Interviewer: The target is RNA polymerase subunit sigma-70 from Bacteroidota, possibly just one domain of it: MQQLQAAFTDMIQQHEKLVYKVCHLYAADAEDARDLFQEIVLQAWSGYARYRGDAAISTWLYRVALNTAITHKRKKGKHNALPLPDIGLLQMADEPNHADVEAYKLMHQMIAALPPLDKALVLLYLEERPHTEIGDILGISTSNVGTKLNRIKDRMRKQAQPFAQQ

The starting minibinder is: MSLEEKIKEIANIPDKKEQRKKLREIADDIFKSEDFSISKAVKFFKELLKMAINSDDDRLFDLLIIFLGYVEEKLREKEEKKKKR

Here is the predicted structure of the unmutated complex.
């Protein structure tokens, strides 16, 4: 028990950046991120003794973290966008105009407003994971990964059309 | 070199790993300075977005997704540094 607990703690410390990425992607604020982190660690611990090495430890931990985060999000309802950062940074740092403020809002919204499964897909895609691994982590087919990526691109096209006409 | 020319150069890199490396380098350079990083990120985003929509080029939408991911990563890092102070 104590040796397993120490090995688990070391594993979490080695992969904490992965867990933080998931927390910050799904949490509503910093307090929620801390709560989510604790929940992910608890869920990972409950499954750690049964982990049989059939996937890389980072793949297994991603699966636990994302499933926990998506469930956590569903319990809090469907609104899960992070607050917009202070717009004053644009006004202080440069000569911002209305178009720059609107572009900043769109930039933030394109990732933050995605459904929970689509957020996970984009996160894994950014890490250059093959579509087969993304499918294994998310519980969808390899071909469905490609289809969902295309749907995300189409959504971005629609969101951006008013800005392209300026 | 204009932003448009820089984006075209990156989009035409045939190796996807090298393409992503170049784009990460741009994001890293933007956030190197504590001043003007948000403003610079918005300017690059606007140009990339306009080019992606006007050309309907799937490669440019791939770059857009990747760039947005790097910007979100940098913004999160900035927020965490503020809390440690």
């Amino acid at each position: 028990m104590q040796q397993l607990q120490a090995a688990f703690t070391d594993m979490i410390q080695q992969h904490e950046k992965l867990v933080y990425k998931v927390c910050h992607l799904y949490a509503a604020d910093a307090e929620d991120a801390r709560d989510l982190f604790q929940e992910i660690v608890l869920q990972a611990w409950s499954g750690y003794a049964r982990y049989r090495g059939d996937a890389a430890i980072s793949t297994w931990l991603y699966r636990v973290a994302l499933n926990t985060a998506i469930t956590h999000k569903r319990k809090k309802g469907k609104h899960n966008a992070l607050p917009l950062p202070d717009i004053g940074l644009l006004q202080m740092a440069d000569e911002p105009n209305h178009a720059d403020v609107e572009a900043y809002k769109l930039m933030h919204q394109m990732i933050a407003a995605l459904p929970p499964l689509d957020k996970a897909l984009v996160l894994l895609y950014l890490e250059e994971r093959p579509h087969t691994e993304i499918g294994d982590i998310l519980g969808i087919s390899t071909s469905n990964v490609g289809t969902k990526l295309n749907r995300i691109k189409d959504r971005m096209r629609k969101q951006a059309q008013p800005f392209a006409q300026q | 070199m204009s932003l448009e020319e820089k984006i075209k150069e990156i989009a035409n890199i045939p190796d996807k790993k090298e393409q992503r490396k170049k784009l990460r380098e741009i994001a890293d350079d933007i956030f190197k300075s504590e001043d003007f990083s948000i403003s610079k990120a918005v300017k690059f985003f606007k140009e990339l977005l306009k080019m992606a929509i006007n050309s309907d080029d799937d490669r440019l939408f791939d770059l857009l997704i990747i760039f947005l991911g790097y910007v979100e990563e940098k913004l999160r890092e900035k927020e965490e540094k503020k809390k440690k102070r």

Designer: Every structure and binding outcome here is a computed prediction, not a measurement.

Interviewer: Does the binder mutation E72D sacrifice binding strength?

Designer: No, predicted strength is preserved. Glu72, in the binder's fourth helix, only grazes the target's Leu25 and Ile111. The shorter aspartate keeps the charge and rests against Ile111. The starting design remains the incumbent.

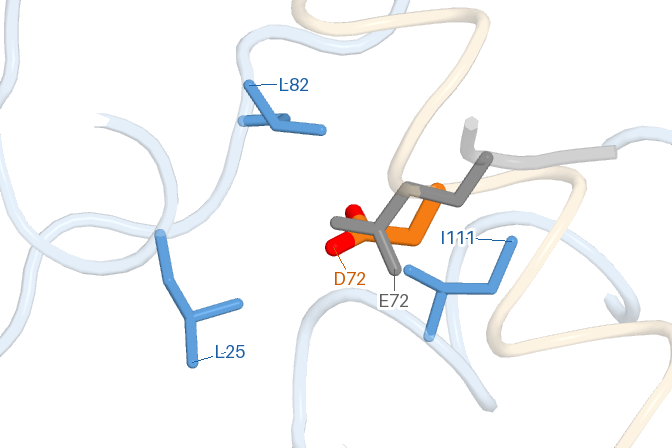
E72D, with the old side chain gray, the new one orange, and target residues Leu25, Leu82 and Ile111 blue. Here and below, any dashes link polar atoms that lie close in one sampled model; the text goes by what most predictions agree on, which may be fewer bonds.

Interviewer: If L49K were made, would binding suffer?

Designer: Yes, predicted binding would suffer. Leu49, in the binder's third helix, lies against the target's Ala160. With lysine there is no reliable pose, perhaps because a charge suits this nonpolar patch poorly. The mutation is dropped.

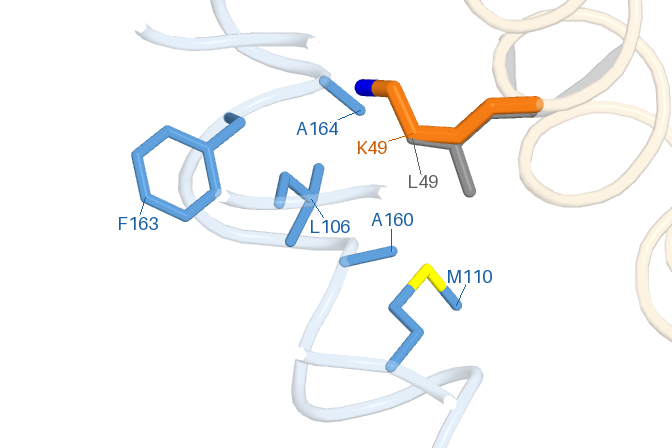
L49K, near target residues Ala160, Phe163 and Ala164.

Interviewer: Briefly: F45K with L64K, and binding?

Designer: The pair is predicted to impair it severely and is discarded. The binder's Phe45 covers the target's Ala103, Leu106, Met107 and Met110, while Leu64 brushes Met110. The mutant cannot be placed with confidence. Burying charge is the likely problem, though neither lysine can be blamed alone.

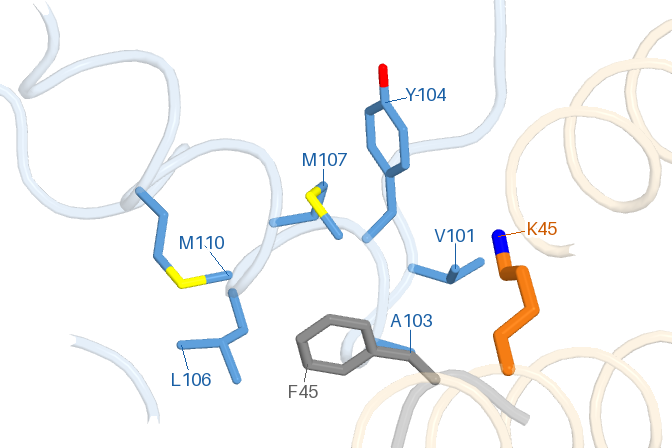
F45K, near target residues Ala103, Leu106, Met107 and Met110.

Interviewer: Is L64M alone favourable or unfavourable?

Designer: Neither; it looks neutral in the prediction. The flexible, nonpolar methionine reaches the target's Met110 more fully, and the binder's Ile65 picks up the target's Leu126. That extra packing is not enough to replace the incumbent.

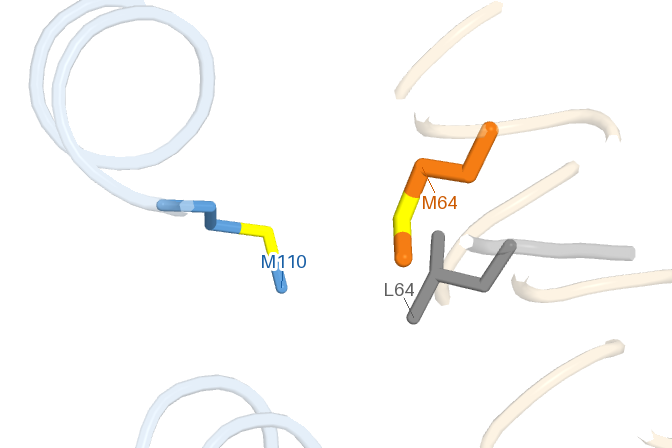
L64M, beside the target's Met110.

Interviewer: Does E80K cost any strength?

Designer: No, computed strength is about the same. Glu80, late in the binder's fourth helix, hydrogen-bonds to the target's His24, which lysine only skims. The bond seems dispensable, and the incumbent stays.

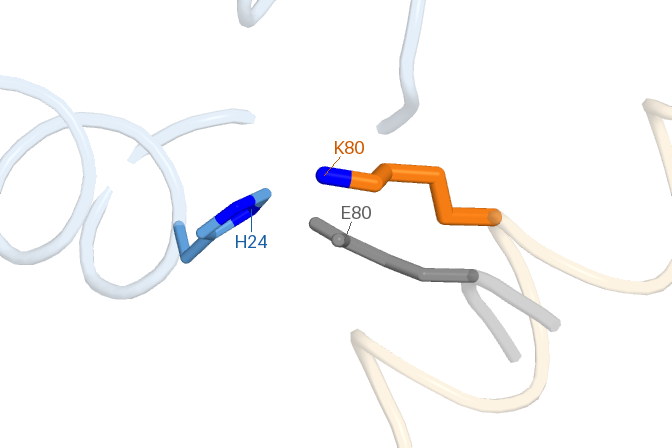
E80K, beside the target's His24.

Interviewer: Would binding suffer with K43M and D58L?

Designer: No, it is expected to hold steady. Binder position 43 has no lasting target contact either way. Leucine at 58 gives up a salt bridge to the target's Arg157, which the binder's Asp56 also pairs with in the incumbent, possibly making it expendable. Neither mutation is kept.

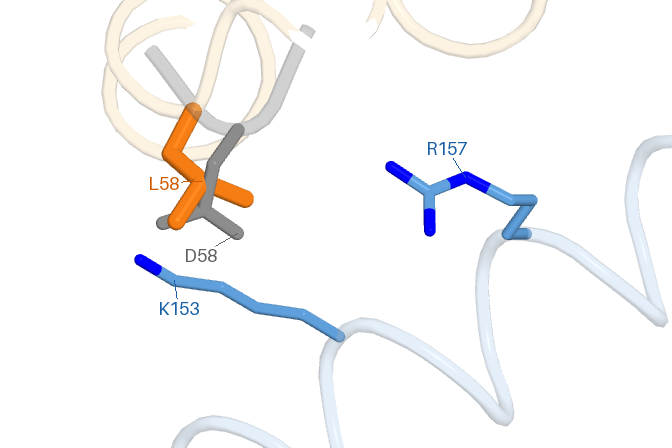
D58L, near target residues Lys153 and Arg157.

Interviewer: What does F61S do to binding?

Designer: It has almost no predicted effect. Phe61, in the binder's fourth helix, lies across the target's Lys153, Met156 and Arg157, while serine reaches only Lys153. The contacts don't explain why losing the ring costs so little. The incumbent stands.

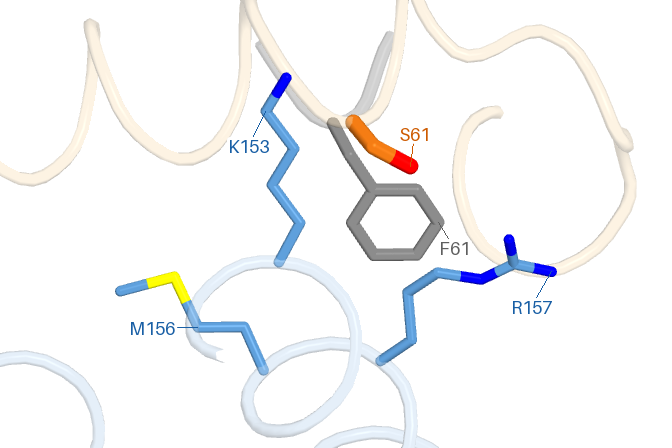
F61S, near target residues Lys153, Met156 and Arg157.

Interviewer: Are F36K and K46R together favourable or unfavourable?

Designer: Strongly favourable in the prediction, making this the new incumbent. The binder's loop residue 36 loses its contact with the target's Ala93. Arg46, in the third helix, keeps lysine's contacts with the target's Asp100 and Ala103 and adds Ala99. The binder's Lys43 also forms a salt bridge to Asp100, although its Asp62 loses a hydrogen bond to the target's Tyr125. Better pairing around Asp100 may help, but the two mutations' contributions can't be separated.

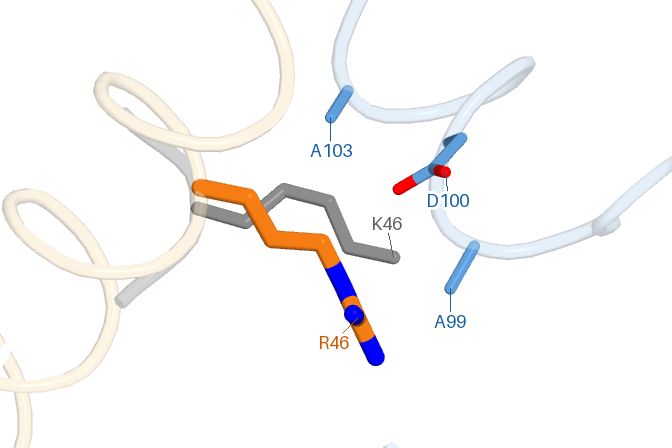
K46R, near target residues Ala99, Asp100 and Ala103.

Interviewer: Does I53L sacrifice strength?

Designer: Yes, a great deal of predicted strength, so it is dropped. Both side chains, in the binder's third helix, touch the target's Ala160 and Ala164. But the binder's Asp56 loses its salt bridge to the target's Arg157, and Asp58 loses contact with the target's Lys153. Leucine's different branching may unsettle its neighbours in this particular design.

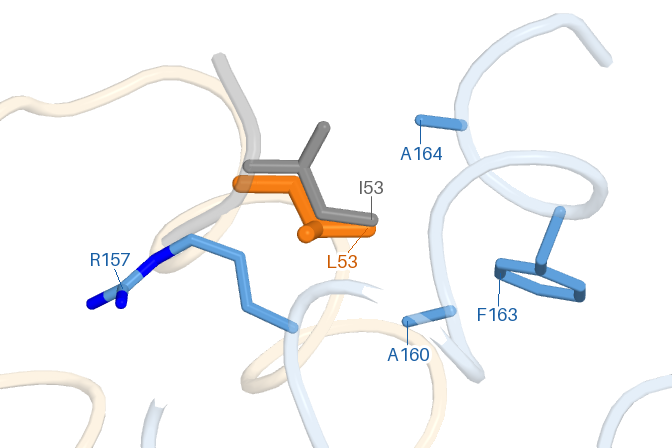
I53L, near target residues Arg157, Ala160, Phe163 and Ala164.

Interviewer: If V42Y were made, would binding suffer?

Designer: Yes, the modelled binding would suffer badly. The binder's Val42 nestles against the target's Asp100, Ala103 and Tyr104. Tyrosine trades Ala103 for Pro96 and Val101, the pose shifts, and the binder's Lys43 parts from Asp100. Despite new contacts elsewhere, the ring seems too bulky, and valine stays.

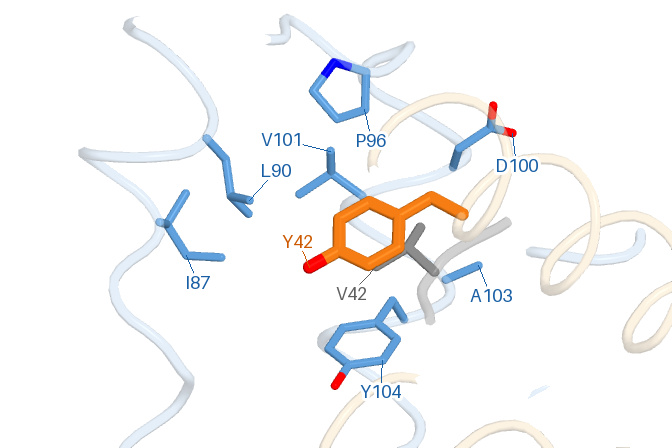
V42Y, near target residues Pro96, Asp100, Val101, Ala103 and Tyr104.

Interviewer: Briefly: R20D and binding?

Designer: It sharply impairs predicted binding and is rejected. Arg20, in the binder's second helix, hydrogen-bonds to the target's Tyr125, including its backbone, and lies against Glu128. Aspartate holds neither, and salt bridges to the target's Asp100 and Arg157 disappear too. It is probably too short, and its charge is ill-suited to Glu128.

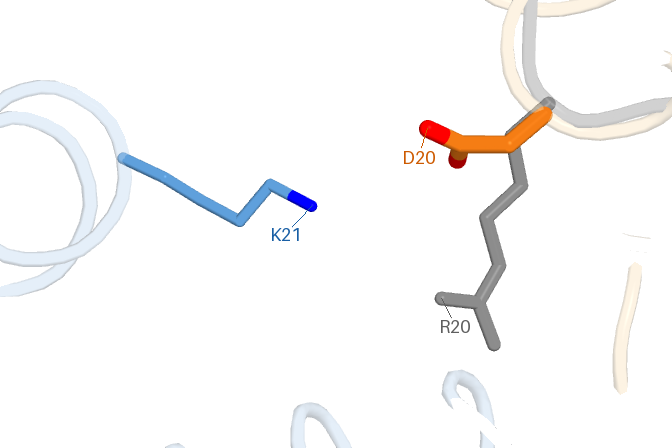
R20D, with the old binder laid onto the new pose and the target's Lys21 drawn.

Interviewer: How does L68Y come out, favourable or unfavourable?

Designer: Favourable, by prediction, and it joins the incumbent. Leu68, in the binder's fourth helix, contacts the target's Met107, Met110, Ile111 and Met156. As the pose shifts, tyrosine keeps Met107 and Ile111, adds Tyr104 and His108, and hydrogen-bonds to His108. A ring with a polar tip plausibly suits this partly oily, partly polar surface.

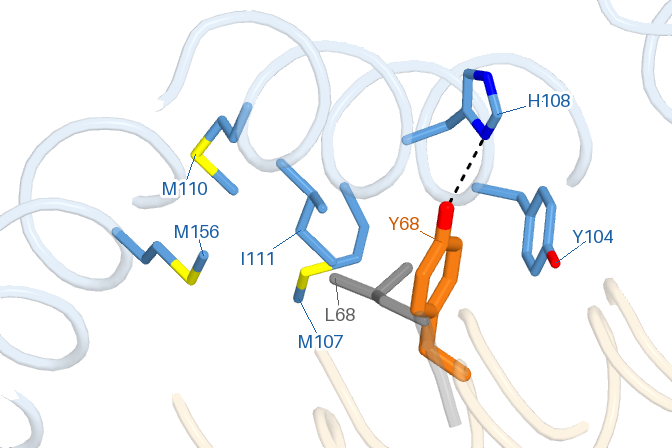
L68Y, near target residues Tyr104, Met107, His108 and Ile111.

Interviewer: Do N54D and Y68D give up strength?

Designer: Yes, predicted strength falls steeply, and both are discarded. Binder position 54 loses a faint contact with the target's Ala164. Asp68 still hydrogen-bonds to the target's His108 but leaves Tyr104 and Met107, and the binder's Glu79 ends up near the target's like-charged Asp86. The ring's packing may matter more than the hydrogen bond, though this round doesn't isolate it.

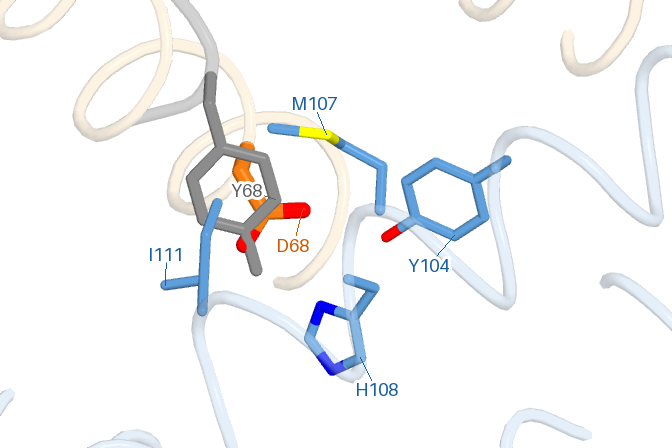
Y68D, near target residues Tyr104, Met107, His108 and Ile111.

Interviewer: Would D35K hurt binding?

Designer: No, predicted binding would actually improve, so it is carried forward. Neither residue at this binder loop position holds onto the target. Nearby, the binder's Ile38 and Ser39 gain backbone hydrogen bonds to the target's Asp94, while contacts with Gln91, Met92 and Glu95 go. The effect looks indirect; positive charge may suit this acidic target loop.

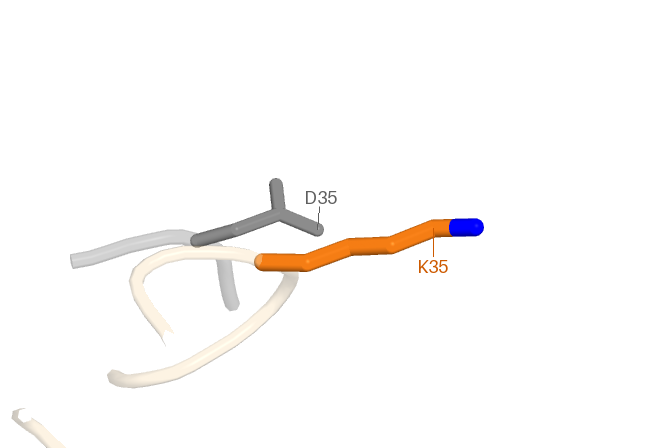
D35K, with no target residue close enough to be drawn.

Interviewer: And the effect of K16L with V42L?

Designer: They impair computed binding, and neither is kept. Binder position 16 stays clear of the target. Leu42 adds the target's Val101 to Asp100 and Tyr104, but the binder's Tyr68 and Glu72 lose backbone hydrogen bonds with Tyr104. This fits the idea that position 42 has little room, although K16L could contribute.

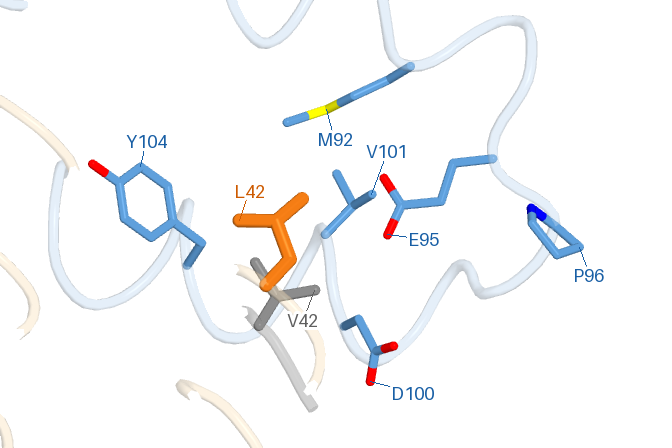
V42L, near target residues Asp100, Val101 and Tyr104.

Interviewer: Is K50V with I53L favourable or unfavourable?

Designer: Neither; the prediction is about level, so the incumbent stays. The binder's Val50 gives up lysine's contact with the target's Ala164 and just brushes Phe163. Leu53 keeps isoleucine's partners and adds Phe163, and the binder's Ser55 gains a backbone hydrogen bond to the target's Arg157. Leucine's earlier penalty thus seems to depend on context, whether Val50 or the mutations adopted since.

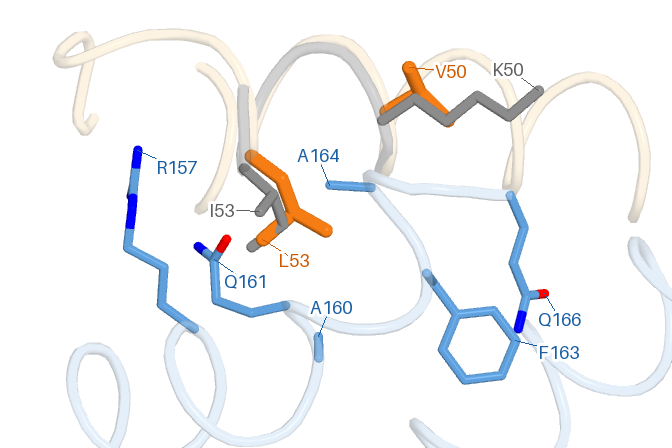
I53L and K50V, near target residues Arg157, Ala160, Phe163 and Ala164.

Interviewer: Which design is best overall?

Designer: The one carrying D35K, F36K, K46R and L68Y, which has a confidently modelled interface and is predicted to bind far better than the start: MSLEEKIKEIANIPDKKEQRKKLREIADDIFKSEKKSISKAVKFFRELLKMAINSDDDRLFDLLIIFYGYVEEKLREKEEKKKKR

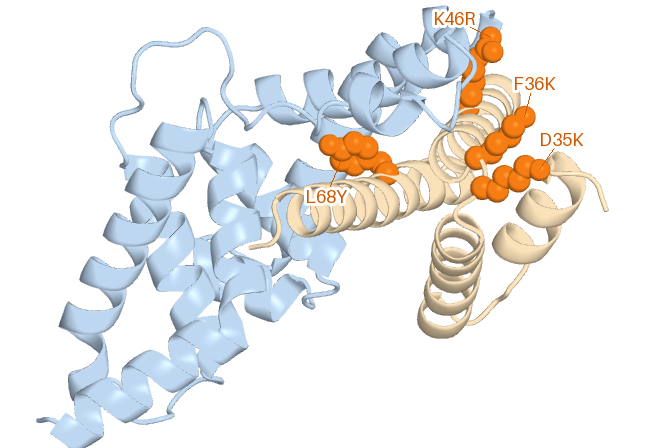
The final complex, with the target pale blue, the binder pale orange and side chains that differ from the start as orange spheres.

Interviewer: What does this target want from a binder?

Designer: The predictions favour nonpolar side chains at binder positions 45 and 49, facing the target's Ala103, Met107 and Phe163, and tyrosine at 68, spanning Tyr104 to Ile111 and hydrogen-bonding to His108. Compact valine suits 42, and isoleucine is the safer choice at 53.

Around that core, they favour arginine at 20 for the target's Tyr125 and Glu128, and lysine at 35 in the binder's loop. Arginine at 46, paired with the target's Asp100, is favoured together with lysine at 36. Binder positions 58, 61, 64, 72 and 80 appear more forgiving, at least in the starting design.

They argue against lysine in the nonpolar core, aspartate at 20 and probably 68, and bulk at 42, even when a mutation brings new contacts.